# Swapping side chains in an antibody against nucleoid-associated protein RPD_0086

Target, RPD_0086 from Rhodopseudomonas palustris: MADFLGMMKQAAQLQSKMKAMQAELDQIEVEGSSGGGLVQVRMSAKMEVRGVSIDPSLLKPDEGGVLEDLLVAAHADAHRKAEAAMQEKMQALTGGLGLPPGLGLG

Starting antibody Fv, numbered sequentially along each chain: VH: QVQLVQSGAEVKKPGASVKVSCKASGYTFTLYYMHWVRQAPGQGLEWMGRIYPDDGETKYAPRLQDRVTMTRDTSTSTVYMELSSLRSEDTAVYYCARDGNDLTILYWGQGTTVTVSS VL: DVVMTQSPLSLPVTLGQPASISCKSSQSAQDFNGNLLLHWFQQRPGQSPRRLIYKVSNRDSGVPDRFSGSGSGTDFTLKISRVEAEDVGVYYCMQRVRGLRTFGQGTRLEIK

In silico complex, binder last:
Amino acid sequence: MADFLGMMKQAAQLQSKMKAMQAELDQIEVEGSSGGGLVQVRMSAKMEVRGVSIDPSLLKPDEGGVLEDLLVAAHADAHRKAEAAMQEKMQALTGGLGLPPGLGLG
Amino acid sequence: QVQLVQSGAEVKKPGASVKVSCKASGYTFTLYYMHWVRQAPGQGLEWMGRIYPDDGETKYAPRLQDRVTMTRDTSTSTVYMELSSLRSEDTAVYYCARDGNDLTILYWGQGTTVTVSS
Amino acid sequence: DVVMTQSPLSLPVTLGQPASISCKSSQSAQDFNGNLLLHWFQQRPGQSPRRLIYKVSNRDSGVPDRFSGSGSGTDFTLKISRVEAEDVGVYYCMQRVRGLRTFGQGTRLEIK
């Protein structure tokens, strides 16, 4: 009984810390860029797009293909930065929480 | 604790270049944007640009983009700002400043005075 | 491009009285998800700048609750409910638009 209740308390603590971590990740922003800054994508560490900036030089009918390519590149750059930020925050929280290395909270 | 320690004061002649360093400690250097902001004597703050230390990607203020270069050395956790073709108007205190988690400048270096005079 | 206009540029205030600083932007500072990208900095005499408030109204840790920010669209206000001697300095708004950061010209707060 006591061992089972202890496991339930540990599970509740982990769930609460995961919820708090999700809120922290939501506050962390990164910025992906392409074309020397012509296209920028802002993203949270939860991988949610928060904004897009496009240089007016790309807002011409014959620039659509370039714009599409630069958007994909800027998003990929933002995603890479968001993953790095998420991993760094996870390491800091895991080290502070005493969780075993390699649990891979993603 | 985040610390940003800048190189010492510089005196330069017009036409020369200056390279100011900013050594970071107390955090994961590659994950946070570093900005440079300058302040001429008795004047307000002017944003010069920023660098992402992981890949070295930069964005500069349009007024300065032809003369400013920002670089970093990840092995020493140091960013650099180089301003070329110096003029007397470039006399200022130059600050490095790091973003917080929200892409908003939060931590500031102590400033580096650059004086451009003949 | 973006112009940030602060008023007043000089603000003498009696100790213990309120102070109000306006910042107006020539462009909207709001992104797709509604975040207003307007921030306030304090620079005390002889010191590096210090962030007080980010994204309009969020006070940084260690900033006294007598400081508050508000605003929407292109009009923003920093208020100090009761000015103290350590509040002397220059206050800057700053906005991020399309990856660029633009500071207002500054408001010098002095005790009269």

All structures and binding outcomes here are computed predictions rather than measurements.

## 1. VH D55R with VL K55H/G99R

Binding is evaluated for VH D55R with VL K55H/G99R, which together are predicted to hurt it. VL Arg99 gains a salt bridge to target Asp55, but VL His55 loses the lysine's bridge to target Glu29. VH Arg55 exchanges one like-charge neighbour, target Asp77, for another, target Arg80. The costs seem to outweigh the gain, and the starting antibody remains the parent sequence.

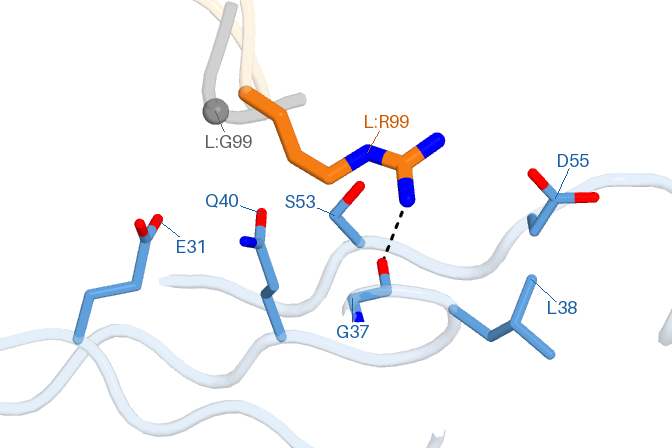
VL G99R near target Gly37, Gln40, Ser53 and Asp55, with the old side chain gray, the new one orange and target residues blue. These views use one predicted model apiece and draw its polar contacts as dashes; a bond that most other predictions lack is treated as absent in the text.

## 2. VH T28Y with VL N33Q

With VH T28Y and VL N33Q in place, the antibody is expected to bind much as before. VH Tyr28 still rests against target Glu88 but lacks threonine's hydrogen bond, while the longer VL Gln33 reaches target Arg50 to form one. These effects may cancel, and neither swap is kept.

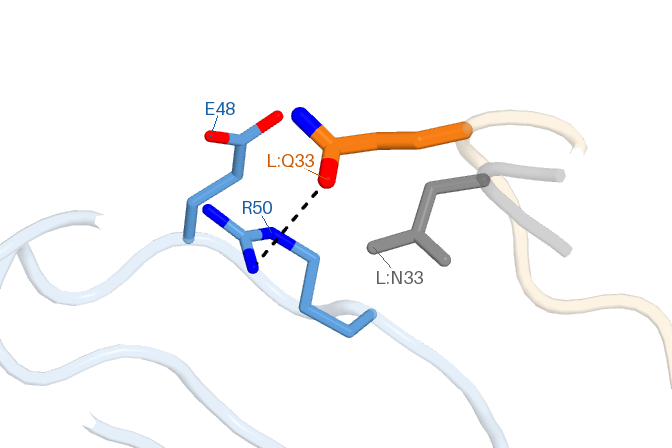
VL N33Q beside target Glu48 and Arg50.

## 3. VH T28N/K59Q

Predicted binding improves after VH T28N/K59Q. VH Asn28 preserves the hydrogen bond to target Glu88. Where VH Lys59 only lay against target Gln40, glutamine hydrogen-bonds to it. Amides pair well because each can both donate and accept, although neither swap is tested alone. Both enter the parent sequence.

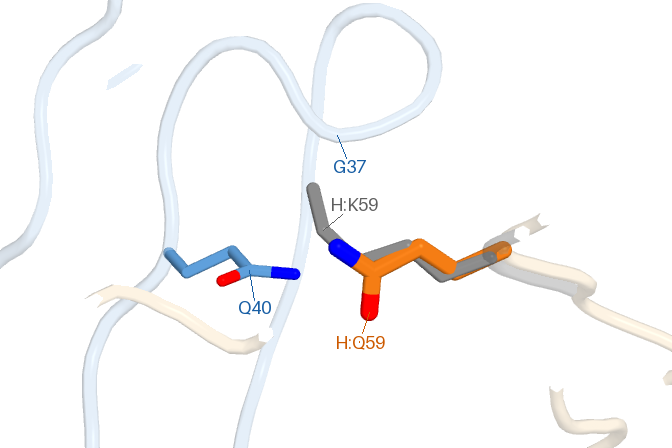
VH K59Q beside target Gly37 and Gln40.

## 4. VL R98Y/R101N

In this antibody, VL R98Y/R101N slightly reduces modelled binding. Both arginines only graze the target in the parent sequence. VL Tyr98 spreads across target Ser53 to Pro56, while VL Asn101 finds no lasting partner. Elsewhere, VH Gln59 loses its bond to target Gln40 and VL Arg96 its bridge to target Glu29, which may offset the extra packing. The pair is dropped.

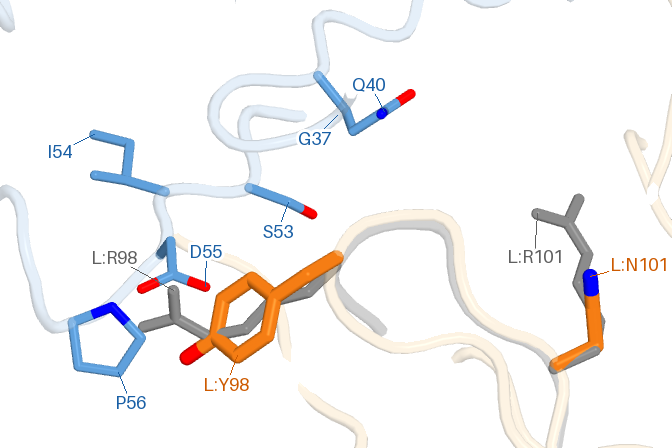
VL R98Y/R101N near target Gln40 and Ser53 to Pro56, with the old antibody overlaid on the new pose.

## 5. VL D31E

On this prediction, VL D31E would make binding stronger. Either acid forms a salt bridge with target Arg42, but glutamate is one carbon longer, which may let nearby loops settle differently. VL Arg96 switches from target Glu29 to target Glu31, and the VL Gly99 backbone gains a hydrogen bond to target Gln40. This single swap earns the credit and joins the parent sequence.

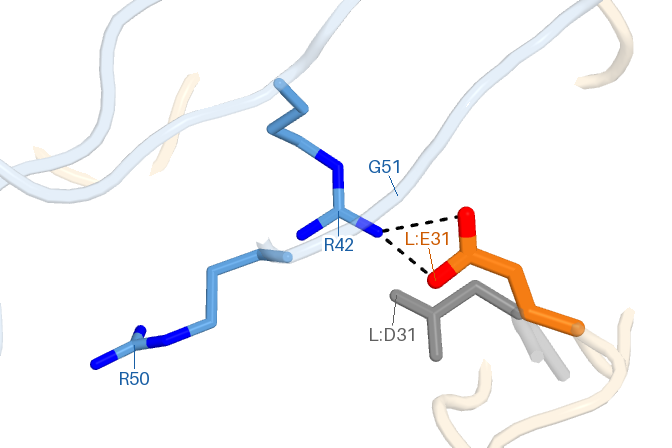
VL D31E beside target Arg42, Arg50 and Gly51.

## 6. VH N28T with VL N33G/G99L

Modelling VH N28T with VL N33G/G99L suggests that the set neither helps nor hurts binding. VH Thr28 retains the hydrogen bond to target Glu88. VL Gly33 gives up a bond to the target Arg50 backbone, and VL Leu99 only brushes target Gln40, where glycine made a bond. The contacts do not explain why these losses cost so little. The parent sequence stands.

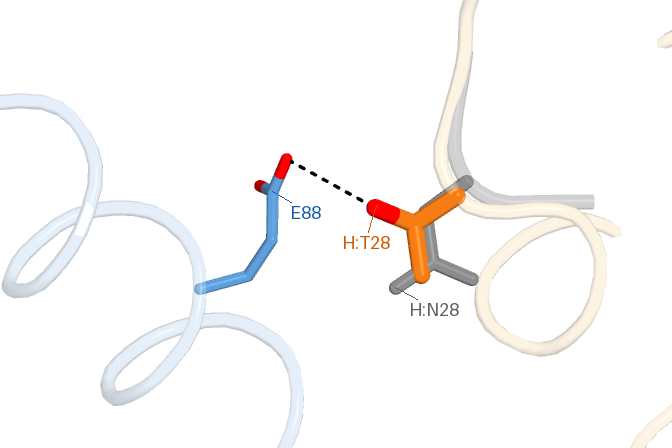
VH N28T beside target Glu88.

## 7. VL L37D/D60S/G99L

Once VL L37D/D60S/G99L is introduced, the antibody is predicted to bind more tightly. VL Leu99 trades glycine's bond to target Gln40 for packing against target Gly37, whose lack of a side chain leaves room. VL positions 37 and 60 make no stable target contact before or after, and VL Glu31 loses its bridge to target Arg42. The gain could reflect packing or indirect effects on loop shape. All three swaps are carried forward.

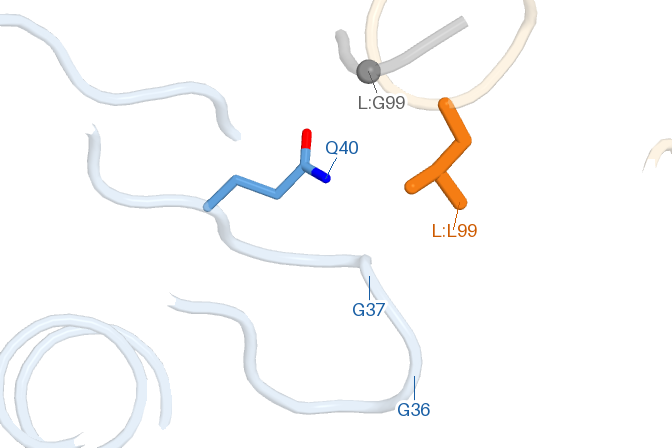
VL G99L beside target Gly36, Gly37 and Gln40.

## 8. VH N28T/L31S with VL L99F

Computed binding deteriorates sharply after VH N28T/L31S with VL L99F. VH Leu31 covers Ala84 and Glu88 on a target helix, whereas the small, polar serine hardly reaches that surface. VH Thr28 still bonds to target Glu88, and VL Phe99 still meets target Gly37. Lost leucine packing is therefore a plausible cause, though it is not isolated. The design is discarded.

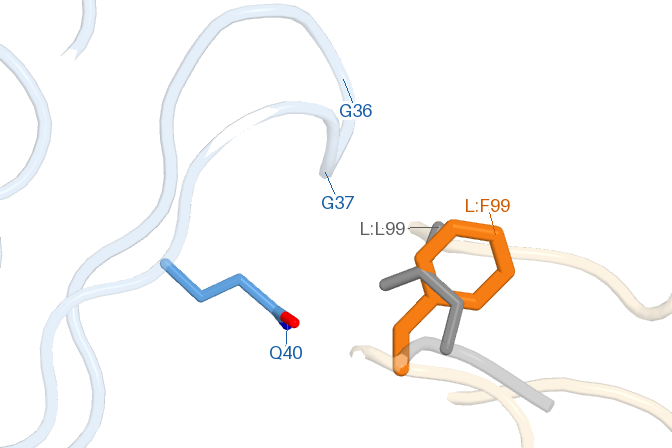
VL L99F beside target Gly36, Gly37 and Gln40.

## 9. VH T104S with VL E31Y

In the model, VH T104S with VL E31Y reduces binding. VL Tyr31 lies against target Arg42 and Ser53, where the parent's glutamate has no steady contact. VH position 104 engages the target with neither side chain. Removing a negative charge near target Arg42 may matter, but the contacts give no clear explanation. The parent sequence is unchanged.

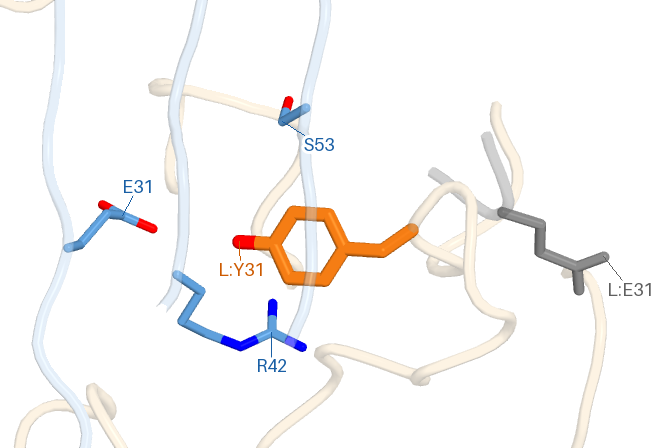
VL E31Y near target Glu31, Arg42 and Ser53, with the old antibody overlaid on the new pose.

## 10. VH Q59K with VL R96K

On this prediction, VH Q59K with VL R96K would make binding weaker. VH position 59 only skims the target either way. VL Lys96 keeps the bridge to target Glu31, but loses arginine's bond to target Gln40 and sits near the positive target Arg42. VH Arg50 also loses its bridge to target Glu31. Arginine's broad, branched tip may serve this network better than lysine's single amine. Neither swap is retained.

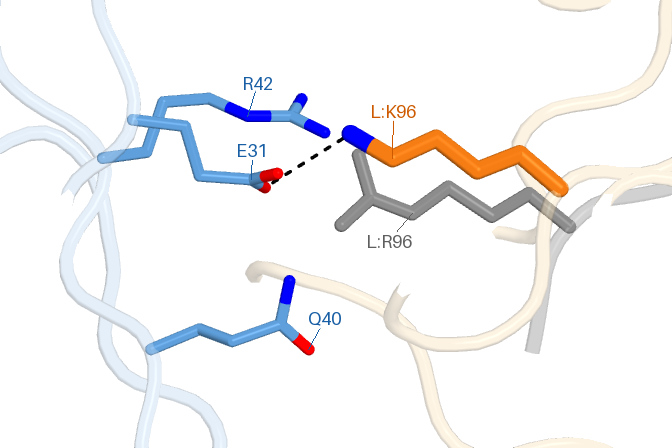
VL R96K beside target Glu31, Gln40 and Arg42.

## 11. VH R50H/D54W with VL K55R

Binding is computed for VH R50H/D54W with VL K55R, which hurt it badly. VH His50 loses the salt bridge to target Glu31, and VH Trp54 replaces a bridge to target Arg80 with packing alone. VL Arg55 pairs with target Glu31 instead of Glu29. The pose shifts, and VH contacts with target Ala84 and Glu88 disappear, suggesting that the original charge pairs help position the antibody. The parent sequence stays.

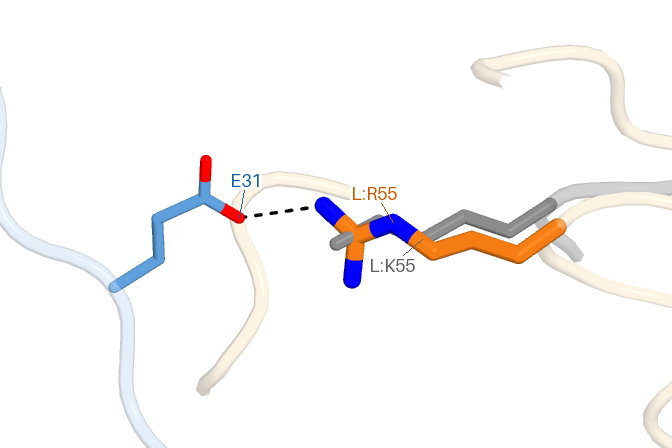
VL K55R near target Glu31, with the old antibody overlaid on the new pose.

## 12. VH E57N with VL R98T

Once VH E57N and VL R98T are made, the antibody is expected to bind far more loosely. VH Asn57 loses the salt bridge to target Lys81. VL Thr98 touches target Ser53 but gives up arginine's bridge to target Asp55 and its packing against target Pro56. Again the pose moves, perhaps because two long, charged anchors become short and neutral. Both swaps are rejected.

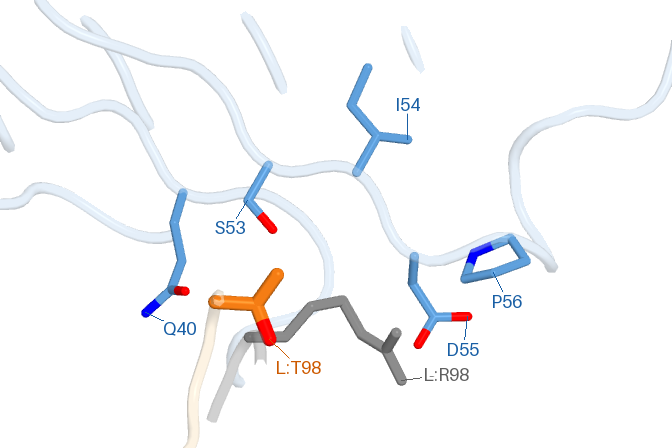
VL R98T near target Gln40 and Ser53 to Pro56.

## 13. VH Y33N/R50H with VL N35Y

Predicted binding deteriorates after VH Y33N/R50H with VL N35Y. VH Asn33 lacks tyrosine's hydrogen bond to target Lys81, and the shorter, mostly neutral VH His50 again fails to bridge to target Glu31. VL position 35 has no firm contact before or after. VH Glu57 also parts from target Lys81, so a weakened polar network is the likely cause. The design is set aside.

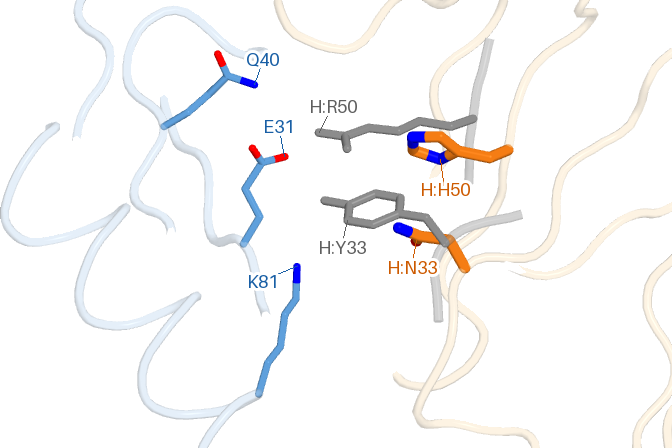
VH Y33N/R50H near target Glu31, Gln40 and Lys81.

## 14. VL N35Y/L99N

In this antibody, VL N35Y/L99N leaves predicted binding about the same. Unlike the asparagine it replaces, VL Tyr35 bonds to target Glu29 and leans on target Arg42. VL Asn99 keeps leucine's contact with target Gly37 and adds hydrogen bonds to that residue's backbone and to target Gln40. Such bonds may only repay the cost of displacing water. The parent sequence is retained.

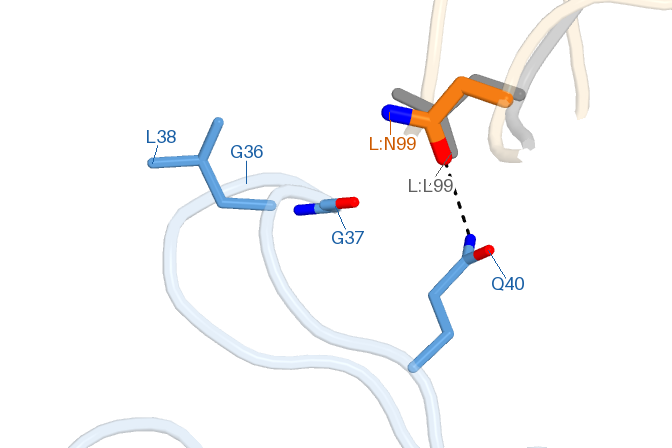
VL L99N beside target Gly36, Gly37, Leu38 and Gln40.

## What the target wants

The best sequence is design 7, carrying VH T28N/K59Q and VL D31E/L37D/D60S/G99L. It is predicted to bind far better than the start, with moderate confidence in the modelled interface.

Final sequence: VH: QVQLVQSGAEVKKPGASVKVSCKASGYNFTLYYMHWVRQAPGQGLEWMGRIYPDDGETQYAPRLQDRVTMTRDTSTSTVYMELSSLRSEDTAVYYCARDGNDLTILYWGQGTTVTVSS VL: DVVMTQSPLSLPVTLGQPASISCKSSQSAQEFNGNLDLHWFQQRPGQSPRRLIYKVSNRSSGVPDRFSGSGSGTDFTLKISRVEAEDVGVYYCMQRVRLLRTFGQGTRLEIK

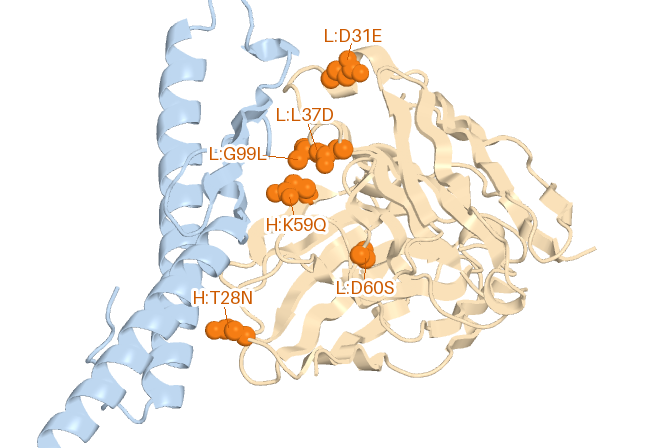
The final complex, with the target pale blue, the antibody pale orange and side chains that differ from the start as orange spheres.

The predictions favor complementary charges. Basic VH Arg50 and VL Arg96 face target Glu31, VL Lys55 faces target Glu29, and VL Arg98 faces target Asp55. Acidic VH Asp54, Asp55 and Glu57 meet target Arg80 and Lys81. Glutamate is preferred at VL position 31, the only swap tested alone, although its salt bridge does not persist in the final model.

Around these charges, the models favor leucine at VH position 31 against the target helix, beside a small hydrogen-bonding residue at VH position 28. VH Tyr33 and Tyr52 engage target Lys81, while the unvaried VH Asn101 and Leu103 line the target strand around Glu29. VL position 99 appears to accept either leucine or asparagine.

The predictions argue against stripping out salt bridges or shrinking the side chains that meet the helix, and added aromatic packing does not reliably compensate. Because most swaps come in groups, these preferences for individual positions remain inferences.